Side-chain recognition between a minibinder and a GrpB family protein

The surface covered by the binder was a largely helical face of a GrpB family protein from Actinomycetes. Aromatic and aliphatic side chains formed a nonpolar patch there, accompanied by several arginines and a pair of acidic residues. A 64-residue minibinder lay against it, mainly through its second and third helices.

Target sequence: MPFPDEVAPVRVVPARAGWAAEGSELVASLDRALGPLAVAVDHIGSTSVPGLPAKDCLDAMVRASDLDGVADRLVALGYRLRPEPWNAEDVTWGEAWPKRVLAPAVGARRCNVHVRLPGSGSARYALLFRDYLRADAEARDAWGRFKLRLAASVPDIAGYGQIKQPATEVLMRGAEGWATRVGWTENRSEG

Starting binder sequence: MDFSKDPEEFRRAADRLFREARRRFPDIDEDGFRLLMDATHRAGVLGDELVEDITRLAALLGRR

Co-folded model of the target and the binder:
């Protein structure tokens, strides 16, 4: 559930060239704030894929063993912990993984910061999504077109999310096939 | 196209649309096509333009 300052109609916009720089800035800021608390910090989600239409909301992921320690540090810096139970857990391929999700301070750049365990299925899934769509322009473009039309067809963010979730699973079956073919692993995405 | 709320009529329409999609894209992912047809139909947003988008997504991902 969004905070009051975050409430907005569903809007998917064409890819913006500035998202890469904004994502890098967010990642650098998180890396500085967290230091050794973070195993890795990554720009993820649709804004991390050049050419992909997306909601104008960055996603970053912190991989860390101490989820609460990271969340507490970010809250001390003005981030806001999302309080709902569904923001404390990811279900990925039928398996549950703990997480924390933080919103930015009021007036700051719209984003979500996802805090996940290294090696968790949900951390892997997020990196695979990004890397697959970075590597496969046809999949990226088909996904983008679907999202644009879905956003234009539904009345609100809840309706959008209810359809996008199963659609993402369809996409990610393709991503898993790609991962097998090219030998992709969570560690390879970082070099 | 209007999609009936009657499950049998929808199933027949989806079967026809899948056969048409498979003629265009022989490697189309049937399970993905039907999942998205069902989800968008239940949500009341399924129309001809989304059928085309679903078709292209299922076709591209079915080749992977």
């Amino acid at each position: 559930m969004p905070f009051p300052d975050e409430v907005a109609p569903v809007r998917v916009v064409p890819a913006r060239a500035g998202w890469a720089a904004e994502g890098s800035e967010l990642v650098a800021s998180l890396d500085r704030a967290l230091g050794p608390l973070a195993v890795a910090v990554d720009h993820i989600g649709s804004t991390s894929v050049p050419g992909l239409p997306a909601k104008d909301c960055l996603d970053a992921m912190v991989r860390a063993s101490d989820l609460d320690g990271v969340a507490d540090r970010l809250v001390a810096l003005g981030y806001r912990l999302r309080p709902e139970p569904w923001n404390a857990e990811d279900v990925t391929w039928g398996e549950a993984w703990p997480k924390r999700v933080l919103a930015p301070a009021v007036g700051a750049r719209r984003c979500n910061v996802h805090v996940r365990l290294p090696g968790s299925g949900s951390a892997r899934y997020a990196l695979l999504f990004r890397d697959y769509l970075r590597a496969d322009a046809e999949a990226r473009d088909a996904w983008g077109r679907f999202k644009l039309r879905l956003a234009a067809s539904v009345p609100d963010i809840a309706g959008y999310g209810q359809i996008k979730q199963p659609a993402t699973e369809v996409l990610m079956r393709g991503a898993e096939g790609w991962a097998t073919r090219v030998g992709w692993t969570e560690n390879r995405s970082e070099g | 196209m209007d999609f009936s709320k009657d499950p049998e009529e929808f199933r027949r329409a989806a079967d026809r649309l899948f056969r048409e999609a498979r003629r265009r894209f022989p490697d189309i992912d049937e399970d993905g096509f039907r999942l998205l047809m069902d989800a968008t139909h239940r949500a009341g947003v399924l129309g001809d333009e989304l059928v085309e988008d679903i078709t292209r997504l299922a076709a591209l991902l079915g080749r992977r």

All structures and binding effects described here, however plausible, were computed and not measured. Each variant was compared with the parent sequence, meaning the best design up to that point. Residues numbered up to 64 belong to the binder, and those with higher numbers to the target.

1. D53->N was predicted to be strongly deleterious. In the binder's third helix, D53 lay against target residues F146 and R149 and formed a salt bridge with the arginine. Asparagine, similar in size but uncharged, kept both neighbours without the bridge, while binder L57 lost touch with A142. The missing charge was the likeliest cause, and the aspartate was retained.

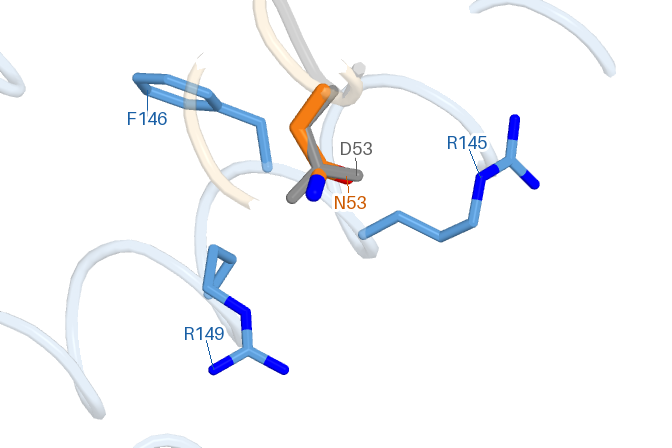
D53->N beside target R145, F146 and R149, with the old side chain in gray, the new one in orange and target residues in blue. Each close-up shows one of several predicted models, with close polar atoms joined by dashes; the text goes by what most predictions agree on, which may be fewer bonds.

2. L61->I was expected to enhance affinity. Near the end of the third helix, leucine touched target V170, whereas isoleucine reached both V170 and R173. The two isomers are similarly nonpolar, so branching closer to the backbone probably gave a better fit to this surface. The variant became the parent sequence.

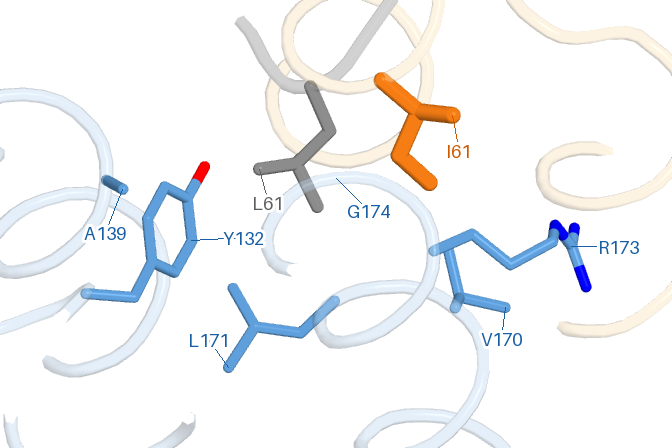
L61->I among target residues including V170, L171, R173 and G174.

3. D53->F/I61->L brought a large predicted loss and was set aside. Phenylalanine rested against target R145 and R149, giving up the aspartate's salt bridge and its contact with F146. The restored leucine touched L171 in place of R173, and binder L57 parted from A142. Both substitutions may have contributed, since one removed a charge pair and the other undid the preceding gain.

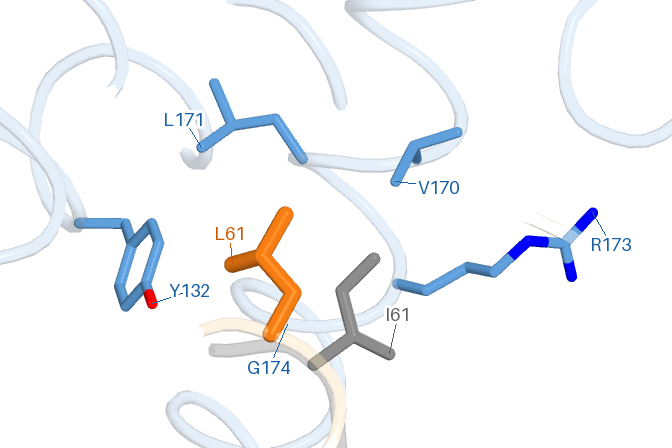
The I61->L substitution with target V170, L171 and R173.

4. E49->S was expected to hurt considerably. From the third helix, E49 lay along target R149 and paired with its charge. Serine stayed in contact and made a hydrogen bond involving the backbone, while binder D53 gained a contact with R145. A short, neutral side chain was apparently a poor replacement for a long, acidic one beside this arginine, and E49 stayed.

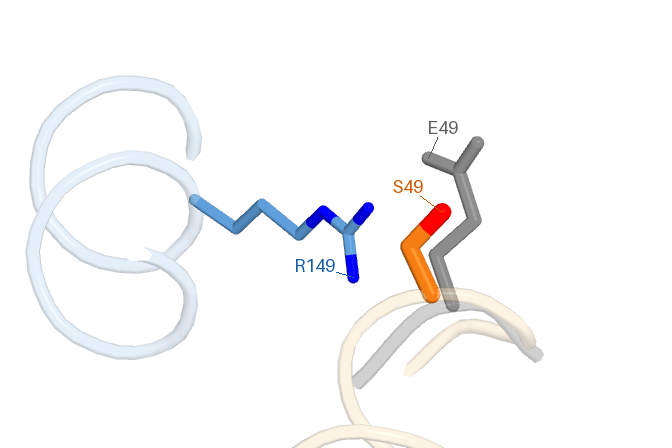
E49->S next to target R149.

5. L36->P was predicted to be deleterious and was not kept. Proline met the same target residues as leucine, A167 and V170, but contacts shifted elsewhere. Binder L35 left P166 and L57 left A142 and F146, although A39, I54 and I61 found new partners. Proline lacks the amide hydrogen that a helix uses for bonding, so it may have distorted the second helix and changed how the binder sat.

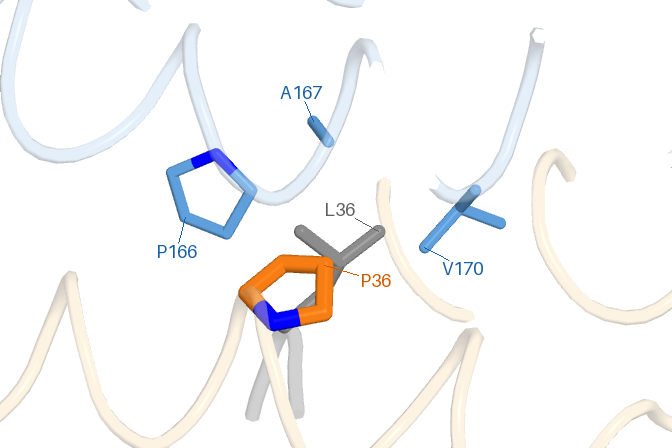
L36->P opposite target P166, A167 and V170.

6. A39->I/D53->W was expected to reduce affinity sharply. In the parent sequence, A39 of the second helix only grazed target I163, while D53 touched F146 and paired with R149. The variant could not be placed reliably on the target, so there were no new contacts to explain the result. Added bulk and lost charge were both possible causes, and neither substitution was carried forward.

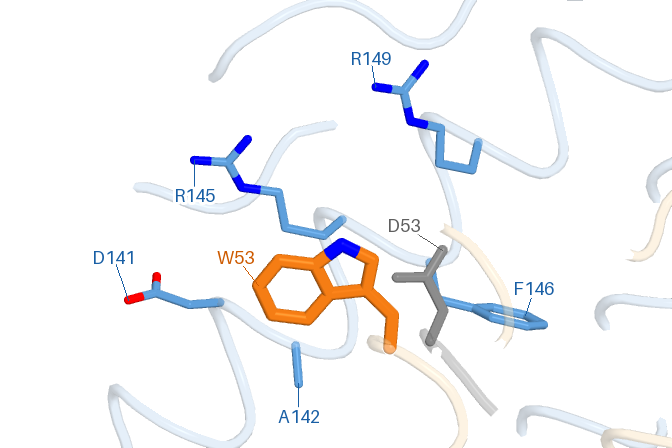
The D53->W substitution with target A142, R145, F146 and R149.

7. For L57->Y, the outcome was a large predicted loss. Leucine sat in the third helix against the nonpolar target residues A142, W143 and F146. Tyrosine kept the first two but left F146, extending to V170 and L171 and hydrogen bonding to the backbone of L171. Binder D53 also lost F146. The new bond apparently did not compensate for disturbed packing around that ring, and leucine was retained.

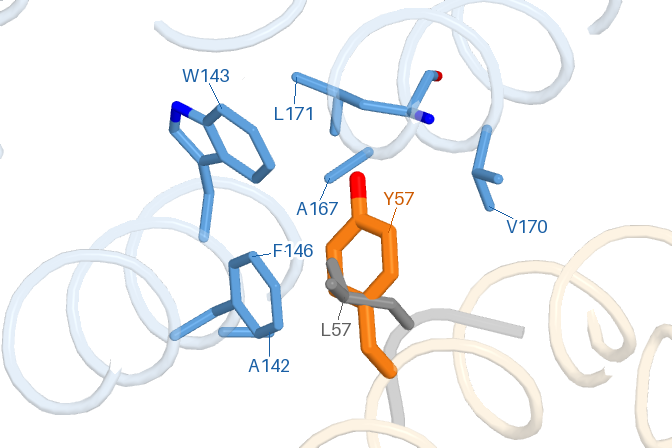
L57->Y amid target A142, W143, F146, V170 and L171.

8. L57->I was predicted to be neutral. Isoleucine preserved the contacts with target A142, W143 and F146, and binder L35 additionally reached V170. Taken with the tyrosine variant, this suggested that the site accepted an aliphatic group of leucine's size with either branching pattern. The parent sequence kept L57.

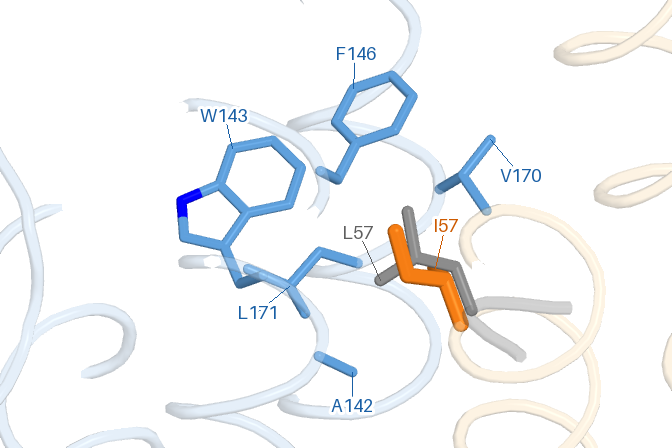
L57->I facing target A142, W143 and F146.

9. L60->S was expected to help. Both side chains, late in the third helix, touched target E138 and A139. The new contacts arose elsewhere, between binder L35 and V170 and between binder I54 and F146. A small polar residue may have suited the neighbourhood of the charged E138, or let the helices settle more closely, though the local contacts did not reveal which. S60 joined I61 in the parent sequence.

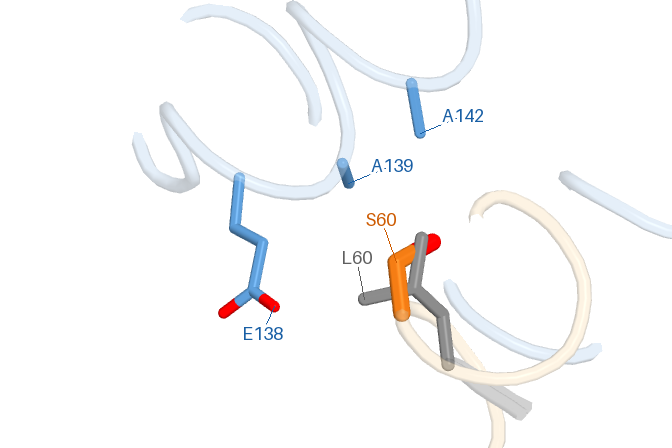
L60->S near target E138, A139 and A142.

10. L50->D was predicted to be highly deleterious. Leucine in the third helix covered target F146 and lay against R149. Aspartate exchanged this packing for a salt bridge to R149, and binder L57 lost F146 as well. Even with an arginine within reach, this position seemed to need a nonpolar group, probably because a carboxylate is costly to bury beside an aromatic ring. The substitution was dropped.

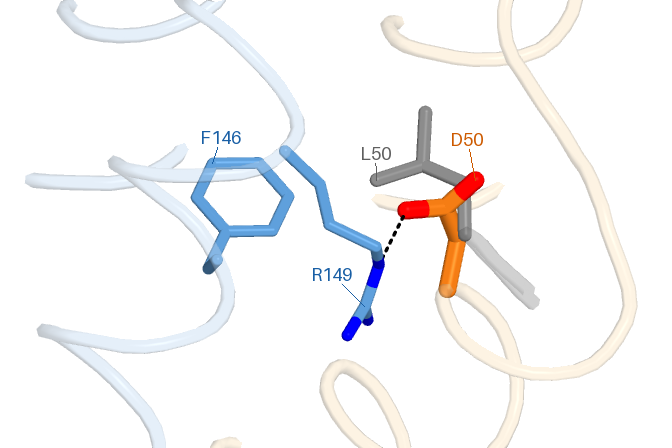
L50->D alongside target F146 and R149.

11. T40->F was expected to hurt substantially and was not adopted. Threonine in the second helix touched only target I163, whereas phenylalanine also reached F146 and L150. Binder L36 gained a contact with F146, but L50 and I54 both lost theirs. The large ring appeared to compete for surface that the third helix already covered, displacing useful packing as it added its own.

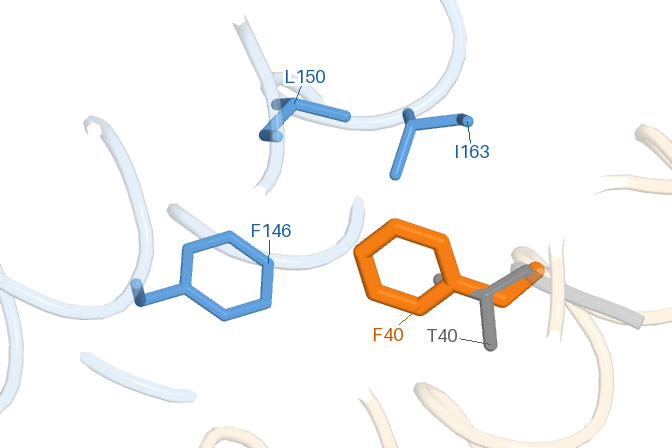
T40->F with target F146, L150 and I163.

12. D53->W, now made alone, gave a large predicted loss. Tryptophan touched target R145, F146 and R149 just as aspartate did, but could not form the salt bridge to R149. A small amide and a large aromatic group had thus each fared poorly as single substitutions, which pointed to the negative charge as the important property. D53 remained.

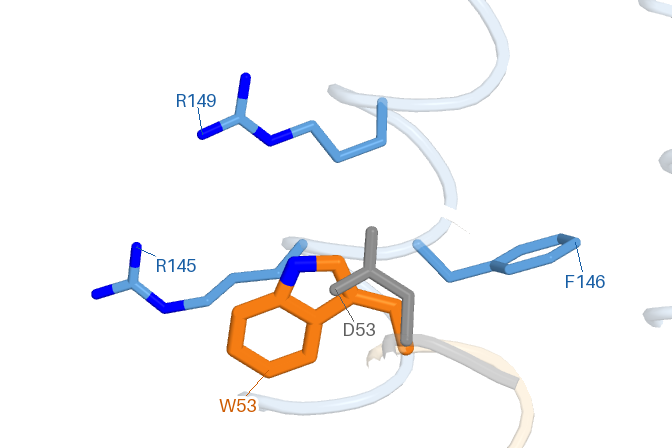
D53->W against target R145, F146 and R149.

13. D31->E was expected to leave affinity about unchanged. Aspartate, early in the second helix, lay at the limit of contact with target R173, and the longer glutamate came to rest against it. The charge was the same and no salt bridge appeared, so the extra reach presumably added little. The parent sequence kept D31.

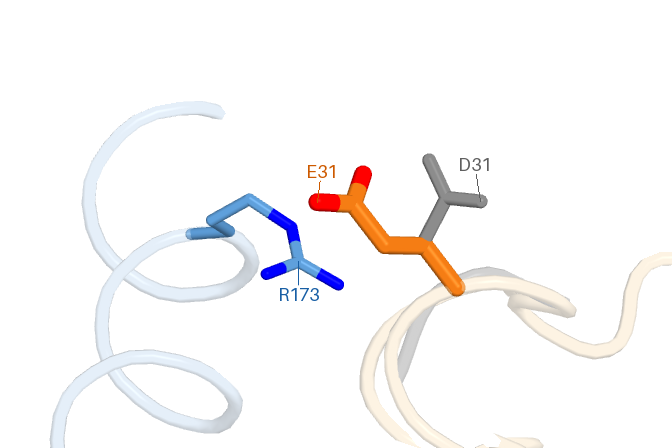
D31->E beside target R173.

14. L36->V/R64->K produced neither a predicted gain nor a loss. Valine held on to target A167 and V170 and added F146, while binder L57 lost A142. At the binder's C terminus, R64 had been near the like charge of target R181, and lysine made no lasting contact. These conservative substitutions may each have been harmless or may have offset one another, and neither was kept.

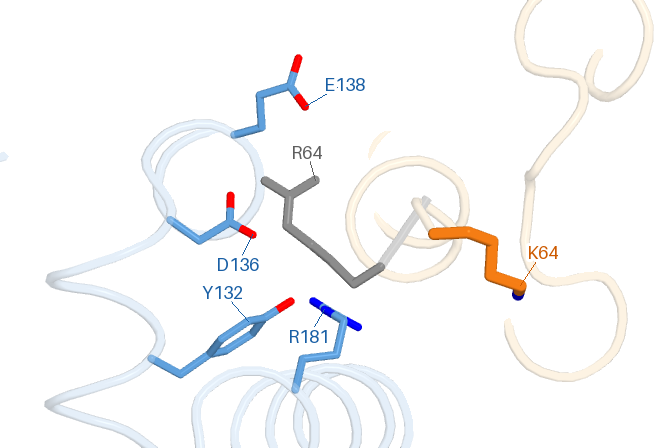
The R64->K substitution with target Y132, D136, E138 and R181.

15. A43->I/L50->M was predicted to be beneficial. In the second helix, isoleucine offered target I163 a larger nonpolar partner than alanine had, although binder T40 lost its contact with that residue. Methionine preserved leucine's contacts with F146 and R149, and its longer, flexible chain also reached L150. Fuller coverage of the nonpolar patch was a plausible explanation, but the credit could not be divided between the substitutions. Both entered the parent sequence.

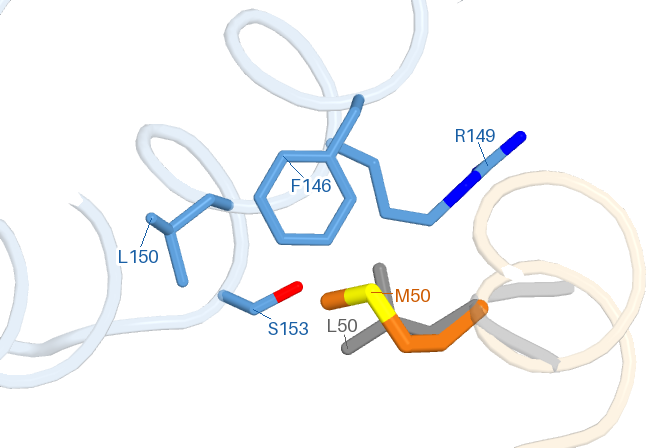
The L50->M substitution among target F146, R149, L150 and S153.

16. I61->Y was expected to reduce affinity. Isoleucine by now nestled against target V170, L171 and G174. Tyrosine gave up all of these and touched R173 instead, while binder I54 lost F146. The ring was probably too large for the space that isoleucine occupied, and I61 was retained.

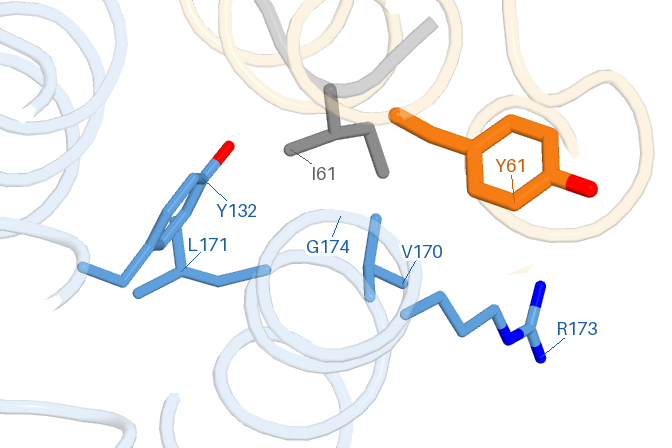
I61->Y near target V170, L171, R173 and G174.

17. V45->H led to a predicted loss. From the loop between the second and third helices, valine lay against target S153 and V154. Histidine kept V154 and replaced the packing against S153 with a hydrogen bond to its backbone, while binder T40 regained I163. Such a bond must compete with water and may have been worth less than the compact nonpolar contact. Valine stayed.

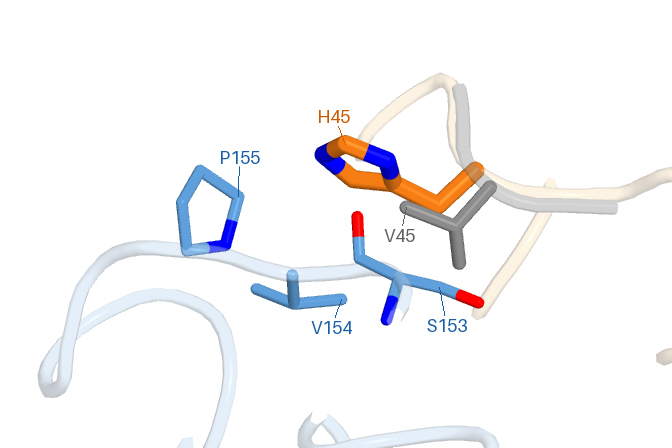
V45->H next to target S153, V154 and P155.

18. G32->M/R64->W was predicted to be strongly deleterious and was rejected. G32 in the second helix had only skimmed target V170 and R173, and R64 had scarcely reached R181. Methionine now rested on V170, while tryptophan lay against Y132, G177, W178 and R181 and hydrogen bonded to Y132 and D136. These richer contacts did not explain the outcome, and neither substitution could be singled out.

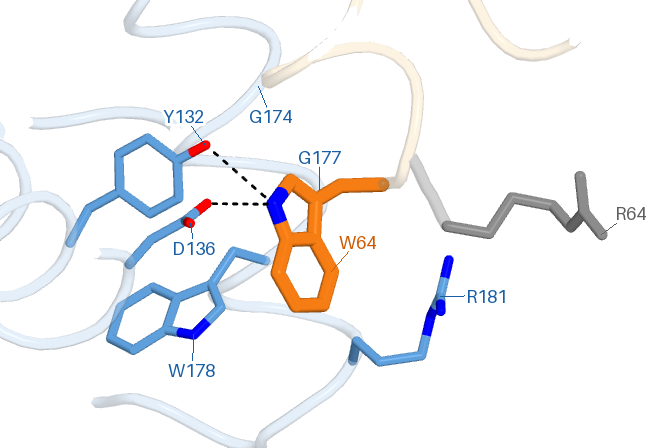
The R64->W substitution with target Y132, D136, G177, W178 and R181.

The best design overall was variant 15, which carried A43->I/L50->M/L60->S/L61->I relative to the starting sequence. It represented a large predicted gain over the start, and its interface was modelled with confidence.

Final binder sequence: MDFSKDPEEFRRAADRLFREARRRFPDIDEDGFRLLMDATHRIGVLGDEMVEDITRLAASIGRR

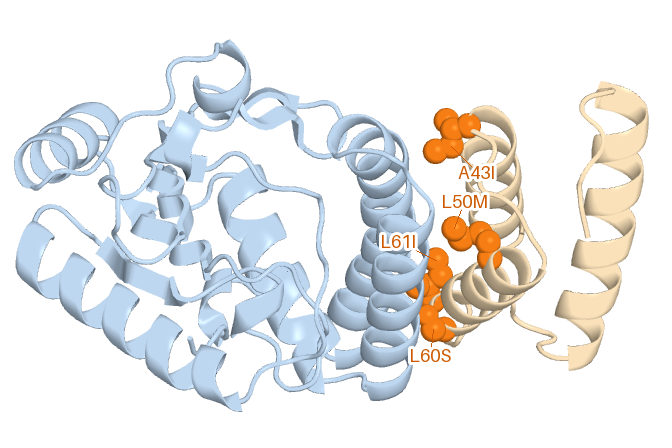
The final complex, with the target in pale blue, the binder in pale orange and side chains that differ from the start as orange spheres.

Taken together, the predictions favored a binder that covered the target's nonpolar patch with medium-sized, nonaromatic side chains. Binder M50, I54 and L57 gathered around target F146, with isoleucine an acceptable alternative at 57. Isoleucine was preferred to leucine or tyrosine at 61, against V170, L171 and G174. From the second helix, L35 and L36 covered P166, A167 and V170, and I43, favored jointly with M50, met I163. A compact valine suited loop position 45.

Among polar residues, the predictions favored acids at binder positions 53 and 49, beside target R149, although only D53 retained its salt bridge in the final model. They also preferred a small serine to leucine at 60, next to E138. Binder D29 paired with R173, and R63 with D136 and E138, but neither was varied. The changes to avoid were removal of either acid near R149, aspartate at 50, proline at 36, histidine at 45, and aromatic rings at 40, 53, 57 or 61. New hydrogen bonds or salt bridges brought no predicted benefit where they came at the expense of existing nonpolar packing.